# Side-chain swaps in an antibody against str0998

The target is UPF0223 protein str0998 from Streptococcus thermophilus.

Target sequence: MTKGNYSYPLDPSWSTEEITTVLHFLSQVEKAYESKVDRDQLLEAYKAFKTVVPGKASEKQLDKAFQEASGFSTYQAVRAAKAKEKGFVTLGK

Starting antibody Fv, numbered sequentially along each chain: VH: EVQLVQSGAEVKKPGSSVKVSCKASGYTSTLAIYHWVRQAPGQGLEWIGEISVETGKTNYNQKFKDRATLTVDKSTSTAYMELSSLRSEDTAVYYCARIDFDISSLSLTMIWGQGTLVTVSS VL: DIQMTQSPSSVSASVGDRVTITCKASQGVLVNVAWYQQKPGKSPKLLIYAAGILQSGVPSRFSDSGSGTDFTLTISSLQPEDFATYFCQQSKGNLWTFGGGTKVEIK

Co-folded model of the target and the binder:
Amino acid sequence: MTKGNYSYPLDPSWSTEEITTVLHFLSQVEKAYESKVDRDQLLEAYKAFKTVVPGKASEKQLDKAFQEASGFSTYQAVRAAKAKEKGFVTLGK
Amino acid sequence: EVQLVQSGAEVKKPGSSVKVSCKASGYTSTLAIYHWVRQAPGQGLEWIGEISVETGKTNYNQKFKDRATLTVDKSTSTAYMELSSLRSEDTAVYYCARIDFDISSLSLTMIWGQGTLVTVSS
Amino acid sequence: DIQMTQSPSSVSASVGDRVTITCKASQGVLVNVAWYQQKPGKSPKLLIYAAGILQSGVPSRFSDSGSGTDFTLTISSLQPEDFATYFCQQSKGNLWTFGGGTKVEIK
């Protein structure tokens, strides 16, 4: 058994749509590090994520928790995607 | 592993209510949501609503908002869907589904109950 | 409400065939399209959620693509156990709506 960190990066008041939106964005960030992800797909996922987590403080808190758990930075992934006009984001670990 | 067992088939008269239960067994997390979906004979799937296990917060399909009530009893690991003012067009198989979320693996697991046939006839 | 128009309504195919099923949303649905399989007399089963993440235990021959309004489920090499009805589903606005279904049957 592993107690998940369900309360740490996730809000228990979220609907299914909100949870899956956040998970989808995090999965795109993971792809950027583990292989590659389309720049537009990452930014589209980020836009959806921001409707669920609109506050900068909450976003930074989630990013920190995710980075501690996974080693992946949502901030760095989004920054890399914004620096491109098209193509793939590849960050490496 | 979570399994969902629903209550048995029901025959109801128009104007009455039905309450379908959905009991979960096995390991479960508190970051989980029940969904209720129905399927009329020979037809597709229709969403009724969702309920959070942790908070009891509900979101309903507007079509059912005035007639459906979703509840969860955490002590018995059982979700309930009650539908009132039944009509013949409410005849369907009613399914519960449970989604358990896992942030550490960025995944979800969805399981479905076996379905409960509710027949509304005079 | 977002309508999901699924096509074709049925397809006859043989084992080993590539099968493509499409859904069109009446409005943009950014990331939350799911695909389900249902066999006669059985509950639905989730195949893919969050636009491309397979449910655990689902074979890799199932994939999806699309964004905005147009979404596709592909079965790259149809197997005997894949004959079933398939549904797309969107969840934007905390409202699930399903496509009408596509029956995949033996040619």

All structures and binding effects described here are computed, not measured.

## The interface rim

Trial 1. What do heavy-chain Asp102Ser and light-chain Leu30Tyr and Lys92His do?

Result: Predicted binding is about the same, so the starting design remains the baseline. Tyr30 reaches target His24, Glu44 and the Ala45 backbone, where leucine had no steady partner, but the added contact brings no net benefit. The other two positions stay marginal.

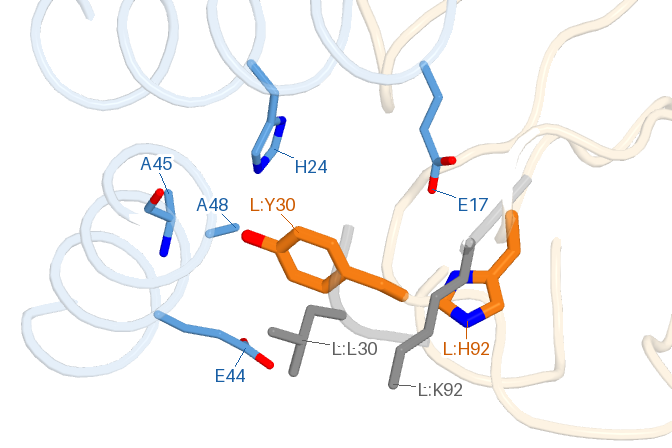
Light-chain Leu30Tyr and Lys92His, with old side chains gray, new ones orange, and target residues including Glu17, His24 and Glu44 blue. Only one of the repeated predictions is pictured each time, with dashes for its possible hydrogen bonds; the description keeps to bonds found in a majority of the models.

Trial 2. How does heavy-chain Thr30Asp fare?

Result: The swap is computed to be neutral and is dropped. Unlike threonine, Asp30 touches target Tyr6 and hydrogen-bonds to it through its backbone, but heavy-chain Leu31 loses target Leu10.

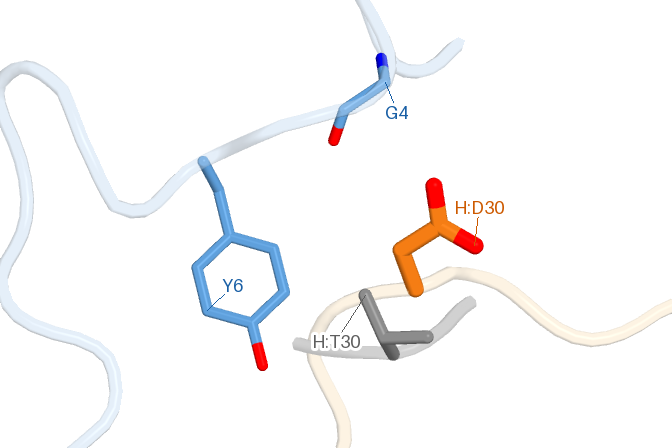
Heavy-chain Thr30Asp beside target Gly4 and Tyr6.

## The heavy chain's hydrophobic contacts

Trial 3. What follows from heavy-chain Ile33Tyr and Phe101Ile with light-chain Gly93Ala?

Result: They are predicted to improve binding and become the baseline. Tyr33 keeps isoleucine's contacts with target Ser15 and Thr16, adds Trp14 and Ile19, and hydrogen-bonds to the Trp14 backbone. Ile101 trades target Thr16 for Leu23, while Ala93 preserves a backbone bond to target Glu17. The ring's wider reach may explain the gain, though no swap is isolated.

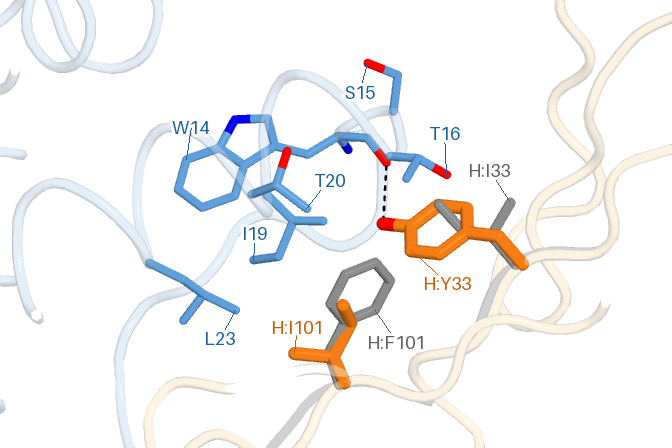
Heavy-chain Ile33Tyr and Phe101Ile with target Trp14, Ile19 and Leu23.

Trial 4. What about heavy-chain Leu106Trp with light-chain Val31Asn?

Result: The pair is predicted to stabilize the complex and is carried forward. Leucine touched target Leu26, Ser27 and Phe66; tryptophan gives up Ser27 and adds Leu10, Leu62 and Ala65, a nonpolar patch suited to its broad ring. Asn31 keeps valine's contact with target His24 and adds hydrogen bonds to His24 and Glu44. Either swap could contribute.

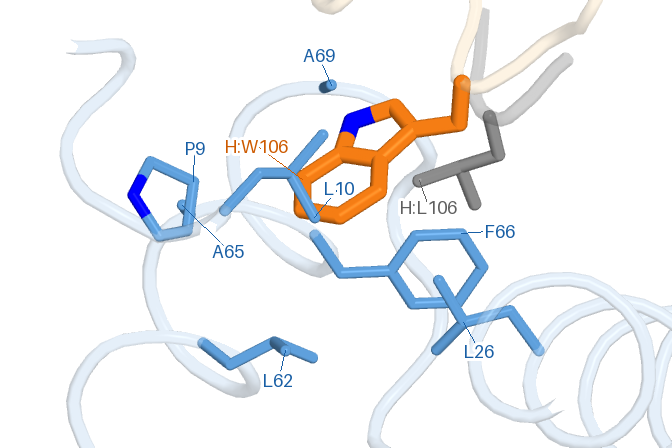
Heavy-chain Leu106Trp among target Leu10, Leu26, Leu62 and Phe66, with the old binder laid onto the new pose.

Trial 5. How do heavy-chain Ile103Leu and Trp106Leu compare with this baseline?

Result: They are predicted to weaken binding and are dropped. The pose shifts, and Leu103 gains target Gly4, Tyr8 and Leu23, while position 106 loses target Leu10, Leu62 and Ala65. The new contacts probably cannot replace the ring's coverage.

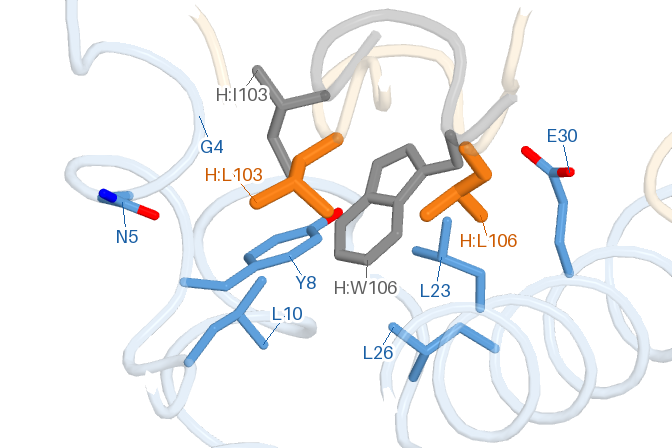
Heavy-chain Trp106Leu and Ile103Leu near target Tyr8, Leu10 and Leu26, with the old binder laid onto the new pose.

Trial 6. What does heavy-chain Ile101Phe change?

Result: Computed binding hardly moves, and Ile101 stays. Both residues touch target Ile19, and phenylalanine adds Leu10 and Leu23 without benefit. This suggests that position 101 did not drive the gain in trial 3.

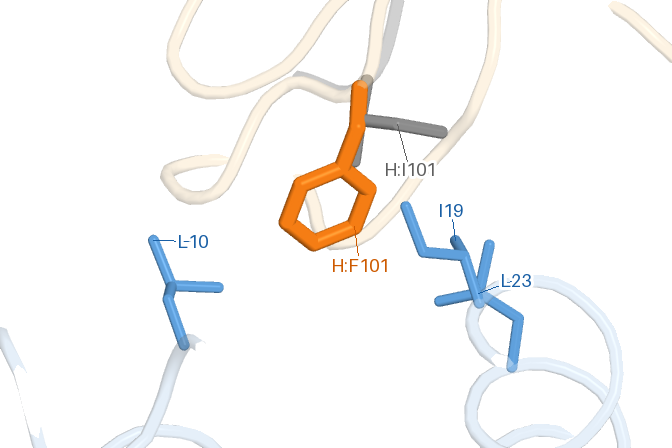
Heavy-chain Ile101Phe with target Leu10, Ile19 and Leu23.

Trial 7. What happens with heavy-chain Tyr33Phe?

Result: The swap is computed to be slightly favorable and joins the baseline. The hydrogen bond to the target Trp14 backbone disappears, but the ring still rests against Trp14, Ser15 and Ile19. Perhaps that bond did not repay the cost of taking a hydroxyl out of water.

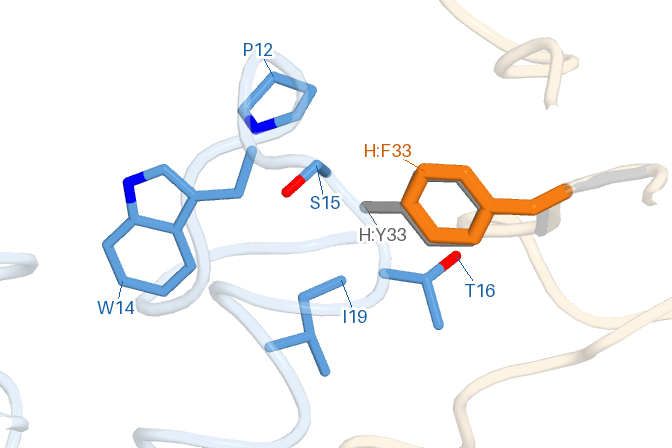
Heavy-chain Tyr33Phe against target Trp14, Ser15 and Ile19.

## The target's N-terminal loop and adjoining helix

Trial 8. What do heavy-chain Glu54Tyr and light-chain Leu30Lys and Asn32Thr do?

Result: Predicted binding is essentially unchanged, and the baseline stands. Tyr54 adds a hydrogen bond to target Tyr6, and Lys30 forms a salt bridge with target Glu17. Thr32 touches target Thr20 and Thr21 but lacks asparagine's hydrogen bonds. Gains and losses may cancel.

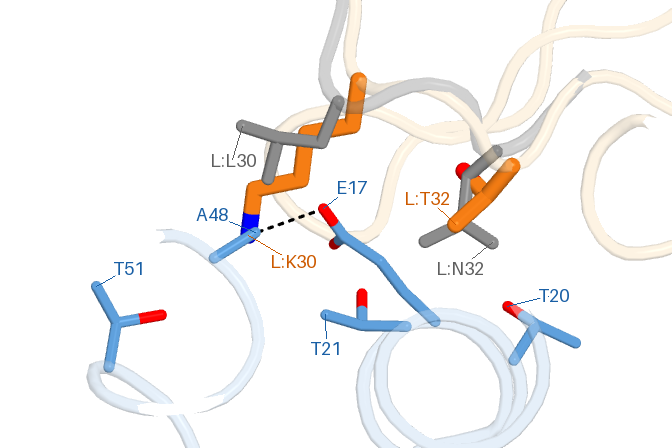
Light-chain Asn32Thr and Leu30Lys near target Glu17, Thr20 and Thr21.

Trial 9. How do heavy-chain Thr30Asp and Glu54Leu fare with light-chain Ala93Gly?

Result: The set is computed to be slightly unfavorable and is dropped. Asp30 loses threonine's contact with target Tyr6, and heavy-chain Leu31 leaves target Leu10 and Ile19, which may account for the cost. Positions 54 and 93 keep their target partners, Pro12 and Glu17.

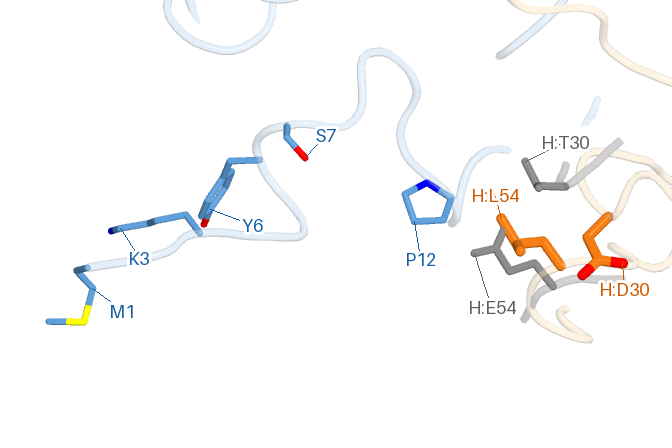
Heavy-chain Glu54Leu and Thr30Asp with target Tyr6 and Pro12.

Trial 10. What comes of light-chain Ala50Ser, Ala51His and Ala93Arg?

Result: These swaps are predicted to impair binding and are not kept. His51 gains hydrogen bonds to target Glu17 and His24, but the pose shifts: position 50 loses target Thr20 and His24, and position 93 its backbone bond to Glu17. Small residues may be what lets these loops approach the helix.

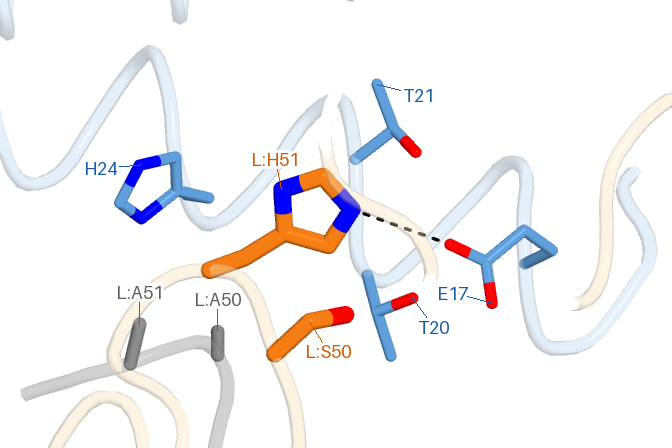
Light-chain Ala51His and Ala50Ser beside target Glu17, Thr20 and His24.

## Around the third heavy-chain loop

Trial 11. What is the effect of heavy-chain Trp106Leu with light-chain Lys92Leu?

Result: The pair is predicted to destabilize the complex greatly and is discarded. In a shifted pose, Leu106 retains only target Leu26 and Phe66 from tryptophan's broad patch. Position 92 loses just a glancing contact with target Glu17, so the missing tryptophan is the likelier cause, as in trial 5.

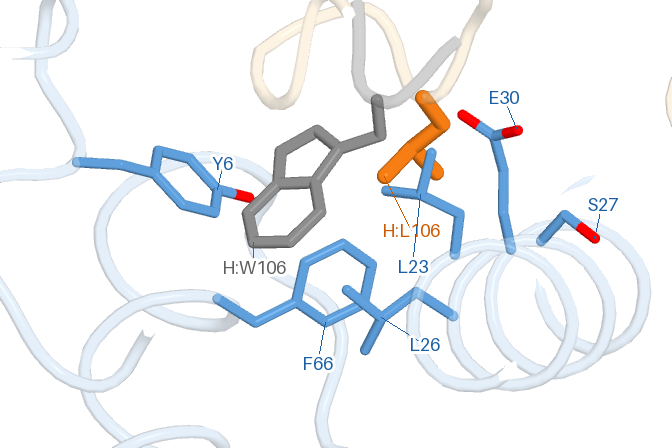
Heavy-chain Trp106Leu near target Leu23, Leu26 and Phe66, with the old binder laid onto the new pose.

Trial 12. What about heavy-chain Thr30Pro and Ile103Leu?

Result: Binding is predicted to weaken slightly, so the baseline holds. Both new residues touch target Tyr8, position 30 at the expense of Tyr6 and position 103 at the expense of Pro9. These modest exchanges do not clearly explain the loss.

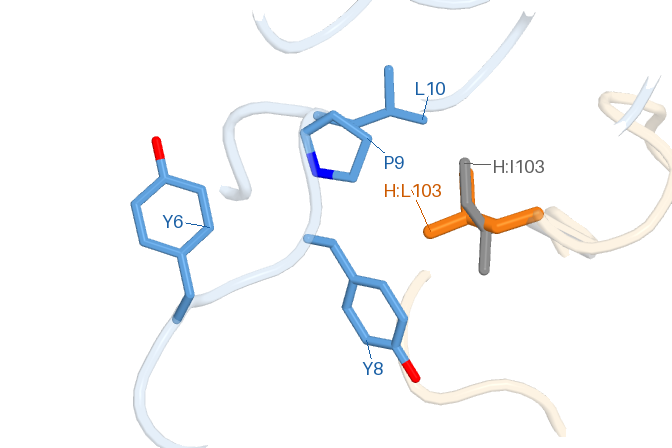
Heavy-chain Ile103Leu with target Tyr8, Pro9 and Leu10.

## Polar helix contacts and their flanks

Trial 13. How does heavy-chain Thr30Glu fare with light-chain Asn31Trp and Asn94Asp?

Result: The combination is computed to be strongly unfavorable and is dropped. Glu30 trades target Tyr6 for Tyr8, and Trp31 spreads beyond target His24 to Thr21, Ala45 and Ala48. Asp94 keeps asparagine's hydrogen bonds but puts a negative charge beside target Glu17. Repulsion may contribute, as may heavy-chain Phe33 losing target Trp14 and Ile19.

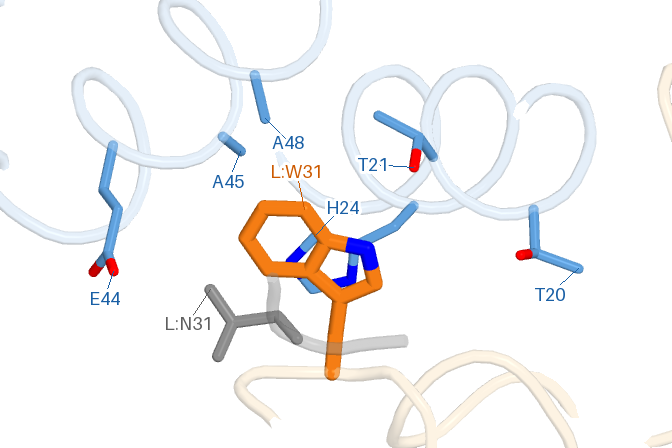
Light-chain Asn31Trp among target Thr21, His24, Ala45 and Ala48.

Trial 14. What does light-chain Asn32Tyr do?

Result: It is predicted to impair binding, and Asn32 stays. Asparagine hydrogen-bonds to target Thr20, Thr21 and the Glu17 backbone; tyrosine keeps only the Thr21 bond. Heavy-chain Leu31 and Phe33 also lose contacts. Since threonine was tolerated without these bonds in trial 8, albeit alongside other swaps, the ring's bulk may be the greater problem.

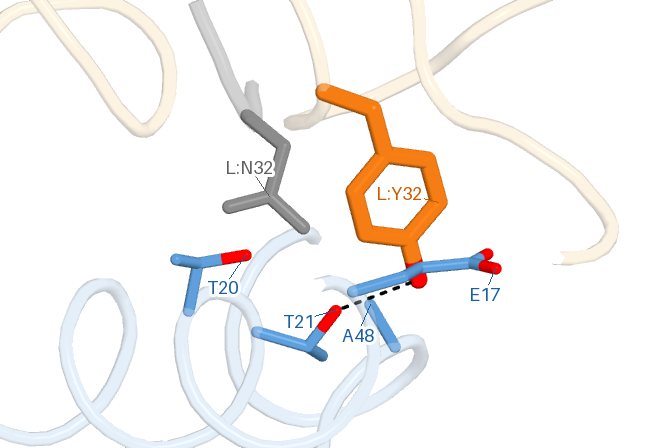
Light-chain Asn32Tyr beside target Glu17, Thr20 and Thr21.

Trial 15. What follows from heavy-chain Leu31Met and Asn59Leu with light-chain Ile53Ser?

Result: They are predicted to weaken binding greatly and are not kept. Ser53 replaces isoleucine's packing against target Leu23 and Ser27 with a hydrogen bond to Ser27. Met31 keeps target Leu10 and Ile19 but loses Ser7, and position 59 still only grazes target Ser15. Reduced nonpolar packing is a plausible cause, though the swaps cannot be separated.

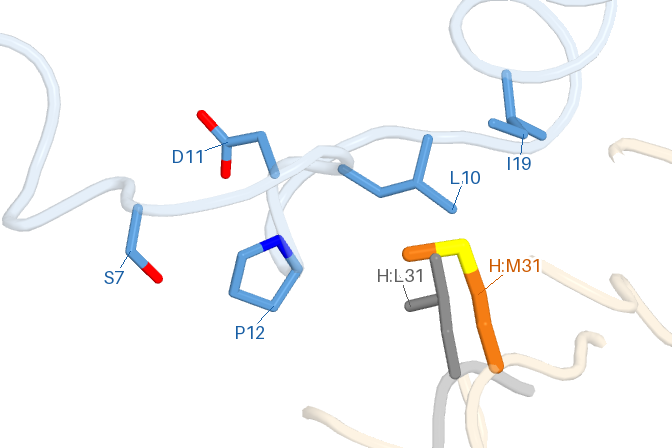
Heavy-chain Leu31Met with target Ser7, Leu10 and Ile19.

## What this target wants

The best design is the baseline from trial 7, predicted to bind far better than the start. It carries heavy-chain Ile33Phe, Phe101Ile and Leu106Trp, plus light-chain Val31Asn and Gly93Ala.

Final sequence: VH: EVQLVQSGAEVKKPGSSVKVSCKASGYTSTLAFYHWVRQAPGQGLEWIGEISVETGKTNYNQKFKDRATLTVDKSTSTAYMELSSLRSEDTAVYYCARIDIDISSWSLTMIWGQGTLVTVSS VL: DIQMTQSPSSVSASVGDRVTITCKASQGVLNNVAWYQQKPGKSPKLLIYAAGILQSGVPSRFSDSGSGTDFTLTISSLQPEDFATYFCQQSKANLWTFGGGTKVEIK

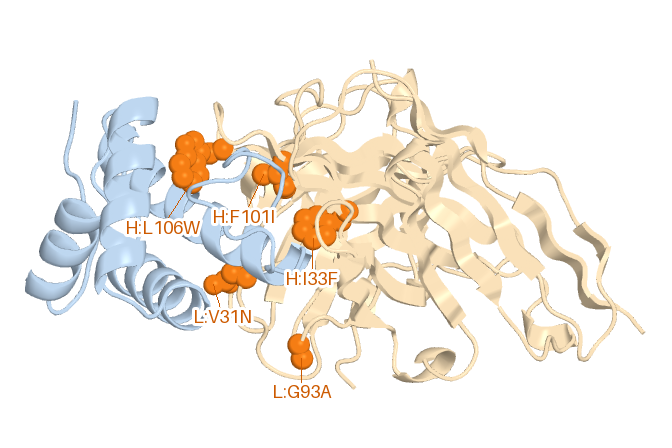
The final complex, with the target pale blue, the binder pale orange and side chains that differ from the start as orange spheres.

On the heavy chain, the predictions favor hydrophobic coverage: tryptophan at 106 across target Leu10, Leu26, Leu62 and Phe66, and an aromatic ring at 33, with no hydroxyl needed, against target Trp14 and Ile19. They also support keeping heavy-chain Leu31 and Ile103, while position 101 accepts isoleucine or phenylalanine.

On the light chain, they favor a compact polar residue at 32 facing target Thr20 and Thr21, small residues at 50 and 93, neutral asparagines at 31 and 94, and nonpolar Ile53. Most of these preferences are inferred from combined swaps.

The predictions argue against shrinking heavy-chain Trp106, crowding light-chain position 32, or placing an acid beside target Glu17. Extra contacts at the rim bring no clear predicted gain in these trials.